Designing a nanobody against an HxlR family regulator

The starting design is a 116-residue nanobody, modelled with its CDR2 and CDR3 loops and part of its framework against a bacterial HxlR family transcriptional regulator. All structures and binding outcomes here are computed predictions, not experimental measurements.

Target sequence: MTDPSTFRSHCPTNYALEHFGDRWTLLIIRDLLFLEKQYFREFLSGEEAISTNILSDRLKKMEKDGLIAHRSDPADARRQVYLLTDKGIDLARIMVEINRWSAKHDPFTDVPPDYARRVEEDFESVIAQAVARARAKL

Starting nanobody: EVKLVESGGGLVQPGGSLRLSCAASGSISIDIASGWYRQTPGKQRDLVADIYSGDSIVYGDSVKGRFTISRDNTKNTVYLQMNSLKPEDTAVYYCYGSLSPIKAYWGQGTQVTVSS

Structure prediction before any mutation:
């Protein structure tokens, strides 16, 4: 089977870096998975201040990589609605682990106290709820 | 912008009661998670109570049975009913709200003093 990708290697760590090893891709996944954002302008509103050019480029790459898809908004056909694919939803556990690690090590964390507690005490339920919300949009 | 305003603090005798309110202002609602923490000088904030999606409630061990958290989503307000107050409950009480699972907003705090 011929590999059509331009990936540097198929090492599992490098495969992940090729998908989300930049400063923006995981934030877009955060927005889709935890913040229920689905529109281009919503992704622009984050505190991290992504530019329109970078956002457009990242959304195209994420679609090419199979992490997201888009469709016309049934309420407004002029807008595209973005959503996680099954491959993208598989990142939910990884995202919650990243949130756990960050909340543990950052003394200035923005994480809500209830979320920090639930991630430590009820980890699987946090993941299941995020997955269920994302699947409901398919 | 999110604004959270605590009210209802004050001075009360041991055994007394107070009801704290925390109102979210603007076009924002506190429908993912909200709650109360308290702090005495030089210490970290301690859990008093919080309520989150699915109406799950958690209380700090020292307030179970005495304090009750509730929420009125039509008024964007969370309440803390504090009964059987003790001098140990003296602290600044902070409310928090969450517009998302990963971002909290905090009020400026209200002083509760329990003193004979």
């Amino acid at each position: 089977m011929t590999d059509p990708s331009t990936f540097r290697s198929h090492c599992p760590t490098n495969y992940a870096l090729e998908h989300f090893g930049d400063r923006w891709t995981l934030l877009i996944i955060r927005d889709l998975l935890f913040l229920e954002k689905q529109y281009f302008r919503e992704f622009l509103s984050g505190e991290e201040a992504i530019s329109t050019n970078i956002l457009s480029d990242r959304l195209k790459k994420m679609e090419k990589d199979g992490l997201i898809a888009h469709r016309s908004d049934p309420a407004d056909a002029r807008r595209q609605v973005y959503l996680l694919t099954d491959k993208g939803i598989d990142l939910a556990r990884i995202m919650v682990e990243i949130n756990r690690w960050s909340a543990k090590h950052d003394p200035f964390t923005d994480v809500p106290p209830d979320y920090a507690r639930r991630v430590e005490e009820d980890f699987e339920s946090v993941i299941a709820q995020a997955v269920a919300r994302a699947r409901a949009k398919l | 912008e999110v604004k959270l305003v605590e009210s209802g603090g004050g001075l009360v005798q041991p055994g007394g009661s107070l009801r704290l309110s925390c109102a979210a202002s603007g076009s924002i609602s506190i429908d993912i998670a909200s709650g109360w923490y308290r702090q005495t000088p030089g210490k970290q904030r301690d859990l008093v109570a919080d309520i989150y999606s699915g109406d799950s409630i958690v209380y700090g061990d020292s307030v179970k049975g005495r304090f009750t958290i509730s929420r009125d989503n039509t008024k964007n307000t969370v309440y803390l009913q504090m009964n059987s107050l003790k001098p140990e409950d003296t602290a600044v009480y902070y409310c928090y709200g969450s517009l998302s699972p990963i971002k909290a907003y905090w009020g400026q705090g209200t002083q509760v003093t329990v003193s004979s």

Residues are numbered sequentially along each chain, not by an antibody scheme. In CDR3, binder S100, P101 and I102 cover a patch formed by target R30, F34, L35 and Y115, while binder K103 pairs with target E47 and D110. Binder Y37, Y96 and W106 gather around target P113, and CDR2 meets target D114, R117 and R118. Each step makes substitutions in the baseline, the best nanobody so far.

What happens with D50→G and I102→L, when the aspartate forms a salt bridge with target R117 and the isoleucine rests on target R30, L35 and Y115? The modelled interface deteriorates sharply, leaving no reliable placement for the nanobody. Losing the charge pair is a plausible cause, though leucine's different branching may contribute.

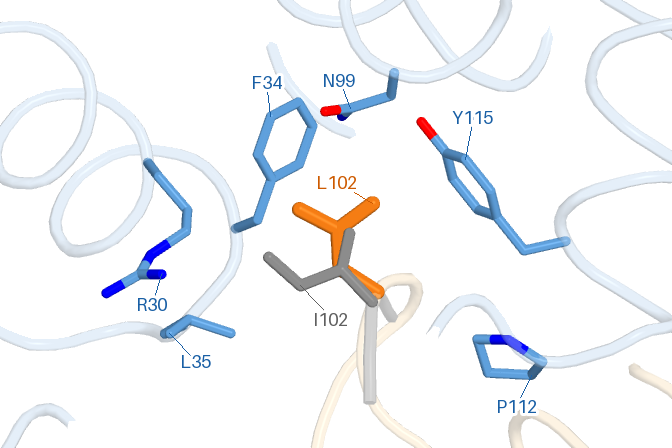
I102→L beside target R30, L35 and Y115, with the old side chain gray, the new one orange and target residues blue. Dashes in these pictures mark polar contacts in a single prediction; the text follows the consensus of the predictions, so the two can differ.

Is there room for V58→F and A104→M? The valine touches target R117, while the alanine lies against target P112 and shares a backbone hydrogen bond with target D110. The calculation strongly disfavors the pair and cannot settle on a binding arrangement. Both side chains grow, so crowding in these surroundings is one possibility.

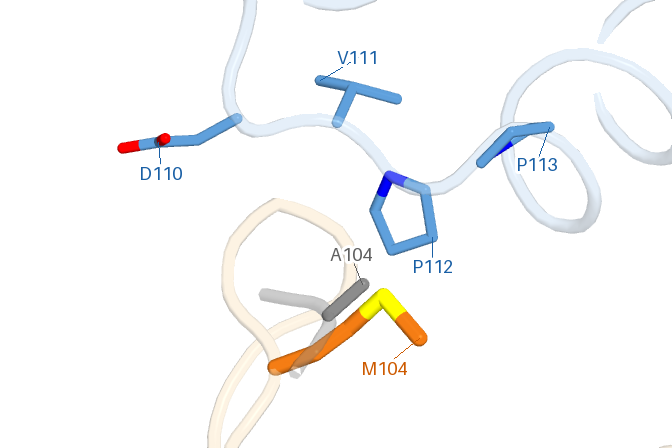
A104→M alongside target D110, V111, P112 and P113.

What if V58→F and A104→M come with I102→V, shortening the side chain that meets target R30, L35 and Y115? This step is predicted to diminish binding, and the pose is uncertain. The setback is smaller than with the pair alone, which suggests that valine helps in this combination.

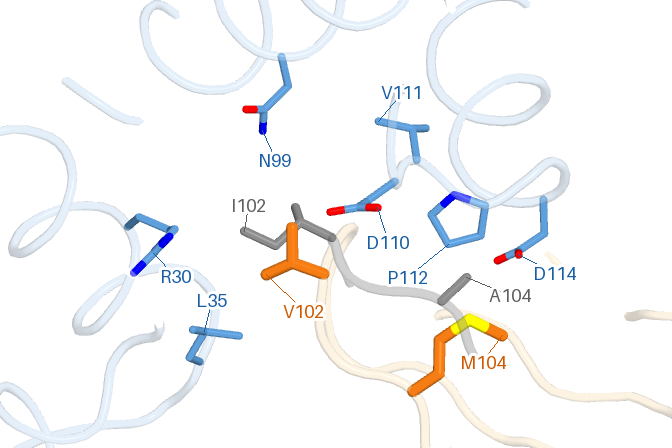
I102→V and A104→M near target R30, L35, D110 and P112.

How do D50→S and K103→E fare, given that the aspartate pairs with target R117 and the lysine with target E47 and D110? Predicted binding falls steeply, and no dependable complex emerges. Serine gives up a complementary charge, and glutamate would bring an acid toward other acids. Either could be responsible.

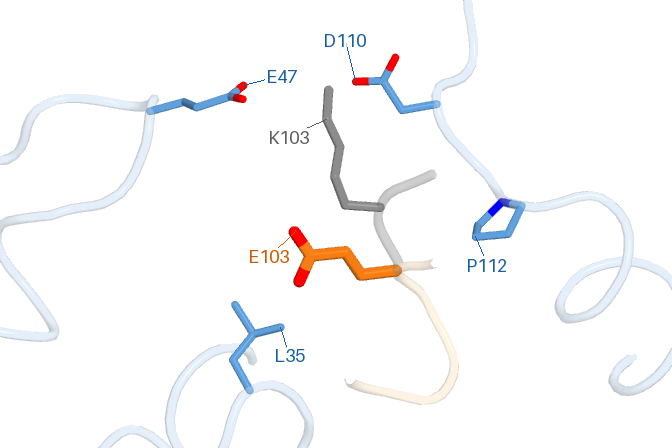
K103→E with target L35, E47, D110 and P112.

What about Y52→N, V58→D and A104→L? The tyrosine leans on target D114 and R118, the valine on target R117, and the alanine on target P112. The combination is heavily disfavored. An aspartate near an arginine might look attractive, but without a trustworthy pose we cannot tell whether they pair or which substitution does the damage.

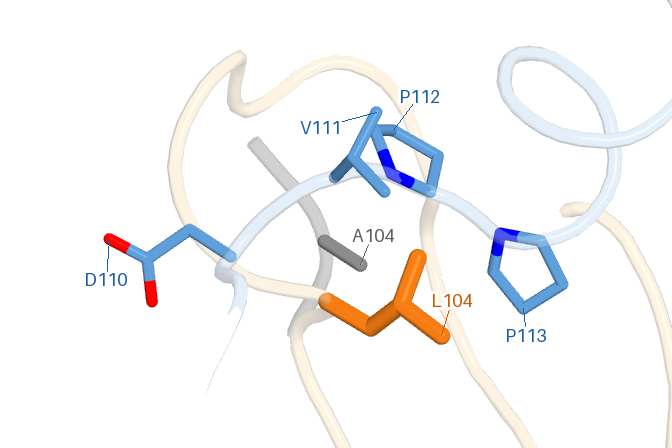
A104→L near target D110 and P112, with the variant laid onto the earlier design's pose.

How does the interface respond to A33→G, Y52→L and V58→Y, where the alanine grazes target D114 and the other two cover target D114, R117 and R118? In the model it deteriorates greatly, and the nanobody's position becomes unclear. Glycine may loosen CDR1, or moving the aromatic bulk within CDR2 may spoil the fit.

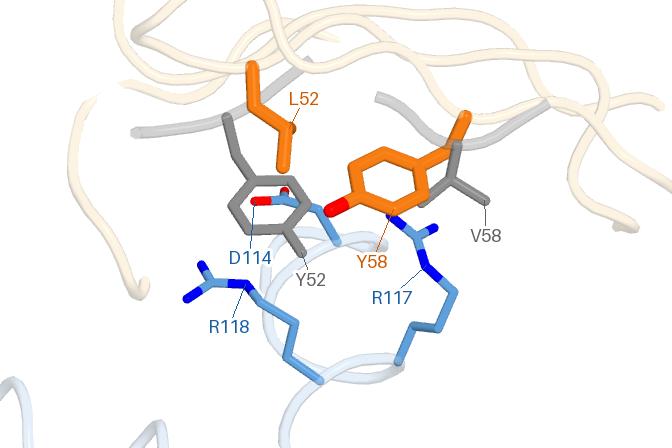
Y52→L and V58→Y beside target D114, R117 and R118.

What would you expect from P101→V and A104→Y, replacing a proline against target F34 and Y115 and an alanine beside target D110 and P112? They are predicted to diminish binding severely, with no convincing placement. Proline restrains the backbone and tyrosine needs far more space than alanine, so either substitution could distort CDR3.

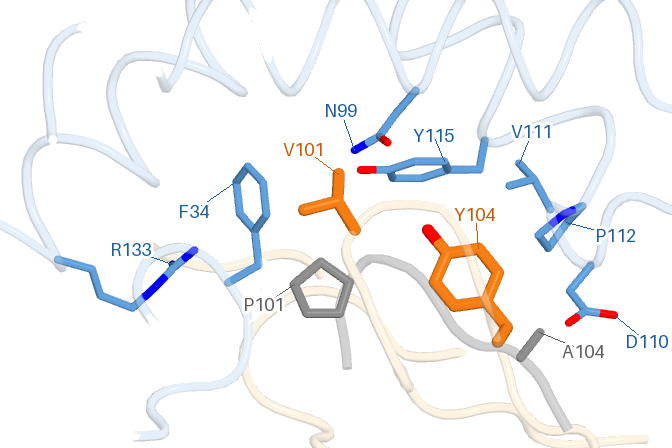
P101→V and A104→Y among target F34, D110, P112 and Y115.

Suppose V58→F and A104→M return with Y52→T, which replaces the ring lying on target D114 and R118. Which way does it go? The modelled interface improves, and all three substitutions enter the baseline.

Binder T52 keeps contact with target D114, F58 lies against target R117, and M104 spans target D110 and P112. The backbone hydrogen bond to target D110 passes from binder position 104 to K103. In the framework, R45 gains a hydrogen bond to the backbone of target T109, and L47 meets target P113. Meanwhile, binder W106 leaves target P113, and binder I102 leaves target Y115.

Only Y52→T separates this variant from the strongly disfavored pair, so it makes the difference in this setting. Perhaps removing one ring from CDR2 makes room for another and lets the nanobody settle differently. Whether threonine would help alone is untested.

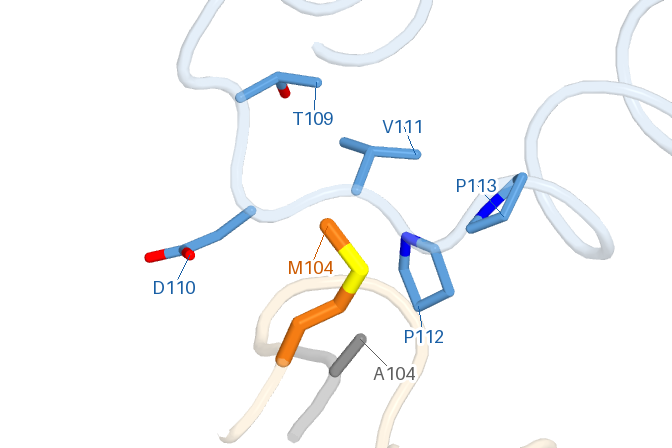
A104→M along the target stretch from T109 to P113.

From this baseline, what follows from D50→E and Y96→K, at the salt bridge to target R117 and an aromatic contact with target P113? The calculation strongly disfavors them and yields no secure pose. Glutamate keeps the charge but changes its reach, while lysine removes a flat surface well suited to proline. Either may matter.

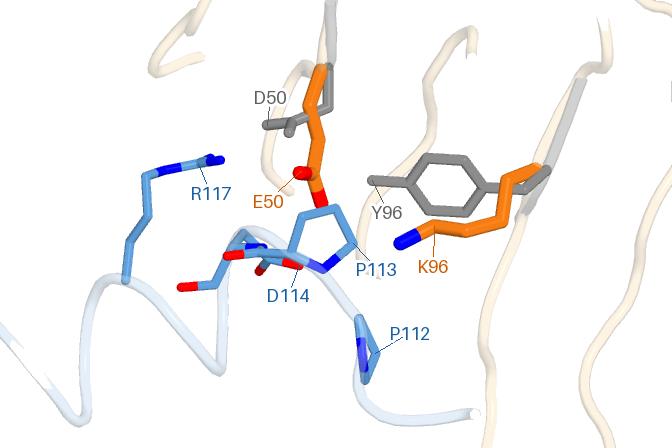
D50→E and Y96→K near target P113 and R117, with the variant laid onto the earlier design's pose.

What do I30→R and I102→V do, when binder I30 has no lasting contact with the target and binder I102 touches target R30 and L35? They are predicted to boost binding, and both are carried forward. Binder V102 retains those neighbors and adds target F34, while binder A33 settles against target D114. The nanobody's new arginine finds no consistent partner. A better fit of the shorter valine seems likely and agrees with the earlier hint, though an indirect effect of the arginine remains possible.

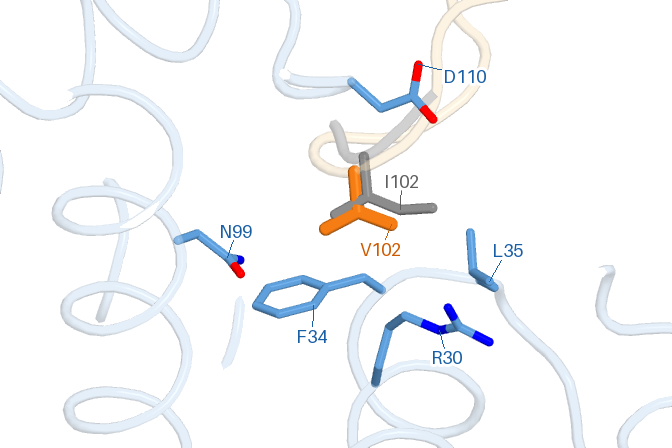
I102→V next to target R30, F34 and L35.

With binder A33 now on target D114 and binder Y96 on target P113, how do A33→R and Y96→F turn out? The modelled interface deteriorates badly, and its geometry is unresolved. Arginine may be too large for the alanine's place despite the nearby acid. The tyrosine hydroxyl, which bonds to target D114 in the starting design, may also still have a role.

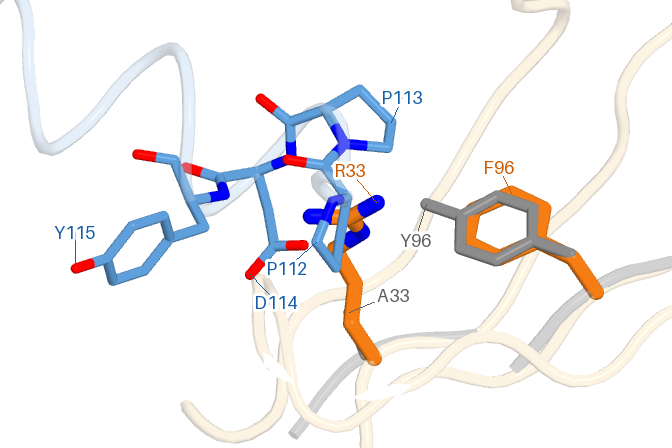
A33→R and Y96→F near target P113 and D114, with the variant laid onto the earlier design's pose.

What comes of enlarging CDR3 side chains through S98→R, P101→Y and M104→Y? The serine contacts target P112, the proline target F34 and Y115, and the methionine target D110 and P112. This step is strongly disfavored, and the nanobody adopts a different pose.

Binder R98 hydrogen-bonds to target Y115 and forms a salt bridge with target D122. Binder Y101 touches target V111, Y115, A116, V119 and F123 and bonds to the backbone of A116, while binder Y104 sits on target V111 and P112. The bulkier loop probably no longer fits its former site, and a long list of new contacts need not mean a better interface.

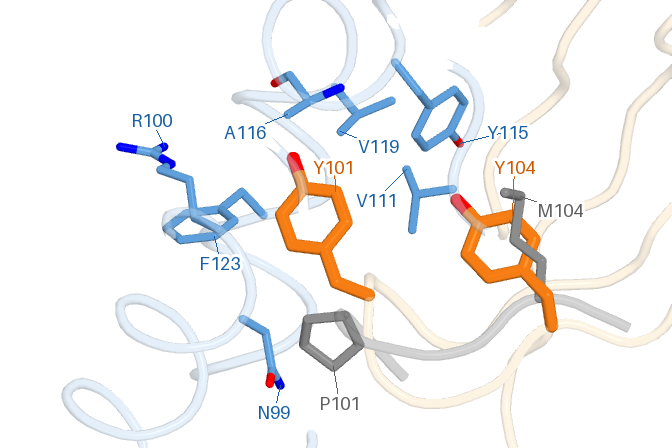
P101→Y and M104→Y near target V111, Y115, A116 and F123, with the old binder laid onto the new pose.

How much rides on A33→G, F58→Y and V102→I, small changes at residues touching target D114, target R117, and the target patch of R30, F34 and L35, respectively? Together they greatly diminish predicted binding. Glycine only brushes target D114, but the tyrosine and isoleucine keep their predecessors' partners. The contacts do not explain so large a loss.

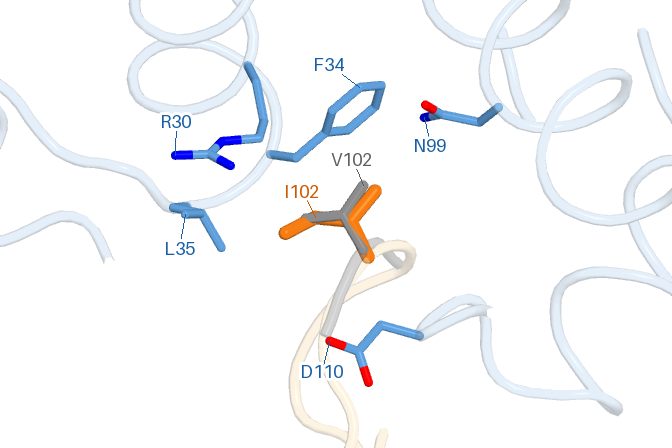
V102→I beside target R30, F34 and L35.

And if A33→G, at the contact with target D114, comes instead with G54→D, at a position with no regular target partner? The calculated result is essentially unchanged, so the baseline stays. Binder G33 skims target D114, D54 remains unengaged, and M104 picks up target V111. Unless these effects offset each other, glycine costs little here, which points toward F58→Y, V102→I or the combination as the trouble in the previous step.

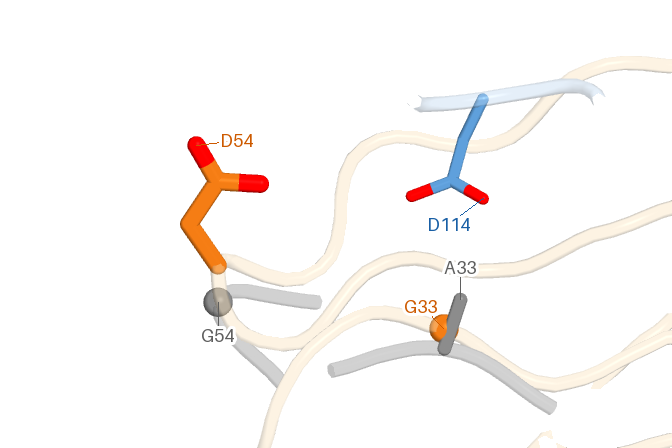
A33→G and G54→D shown with target D114.

Where do S100→K and P101→I lead, with the serine lightly touching target F34, L35 and P112 and the proline seated on target F34 and Y115? The modelled interface deteriorates markedly, with no well-defined pose. Every variant lacking this proline fares poorly, consistent with a role in shaping the loop, although none changes it alone.

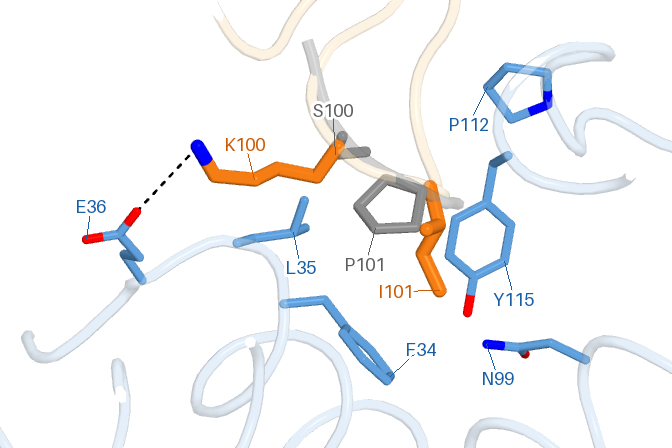
S100→K and P101→I among target F34, L35, P112 and Y115.

What happens when V102→I and M104→A restore the starting residues, replacing the valine on target R30, F34 and L35 and the methionine on target D110 and P112? The calculation disfavors this by a wide margin and cannot place the nanobody reliably. Alanine lacks methionine's reach, and isoleucine may crowd the patch. Residues that serve in the starting design apparently need not serve once their surroundings change.

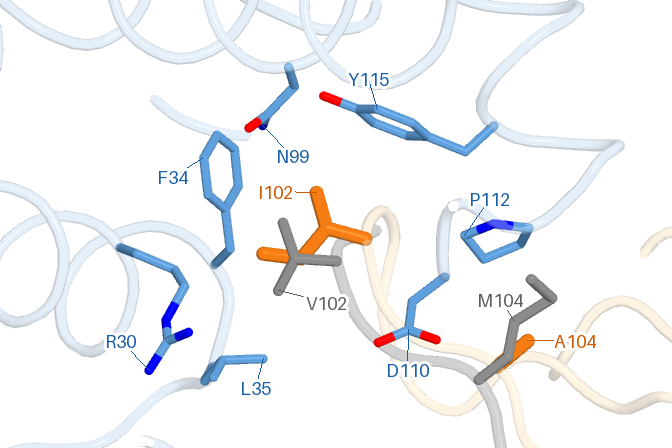
V102→I and M104→A near target R30, F34, L35, D110 and P112.

The best design overall carries I30→R, Y52→T, V58→F, I102→V and A104→M. The calculation favors it greatly over the start and predicts its interface with confidence.

Final nanobody: EVKLVESGGGLVQPGGSLRLSCAASGSISRDIASGWYRQTPGKQRDLVADITSGDSIFYGDSVKGRFTISRDNTKNTVYLQMNSLKPEDTAVYYCYGSLSPVKMYWGQGTQVTVSS

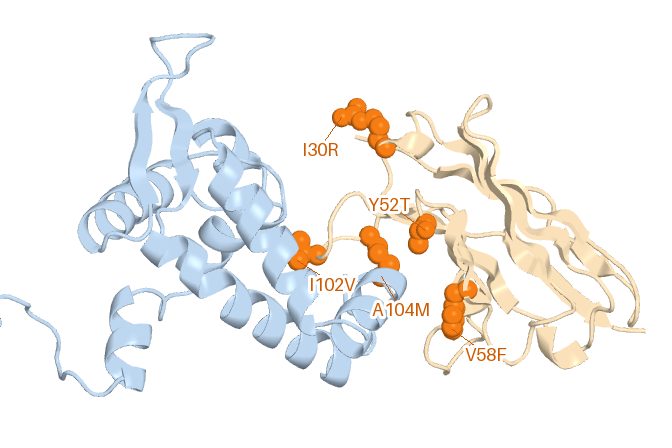
The whole final complex, with the target pale blue, the binder pale orange and side chains that differ from the start as orange spheres.

So what does this target want from a binder? The predictions favor a closely fitted CDR3, with proline at 101 against target F34 and Y115, a compact valine at 102 against target R30, F34 and L35, and a flexible methionine at 104 across target D110 and P112. They also favor keeping complementary charges, with binder K103 facing target E47 and D110, and binder D50 facing target R117. Phenylalanine at binder position 58 covers that same arginine, but it and M104 are favored only in designs that also have the small threonine at 52.

The rest of the modelled interface follows the target from P107 to D114. Binder Q44 and R45 hold target P107 through T109, binder S98 meets target P112, binder Y37, L47 and Y96 offer nonpolar surfaces to target P113, and the small binder A33 touches target D114.

The predictions argue against combinations that disturb the salt bridges, replace binder P101 or Y96, put arginine at 33 or 98, or put tyrosine at 58 or 104. Because the substitutions come in groups, these preferences are firmer for the combinations than for any single residue.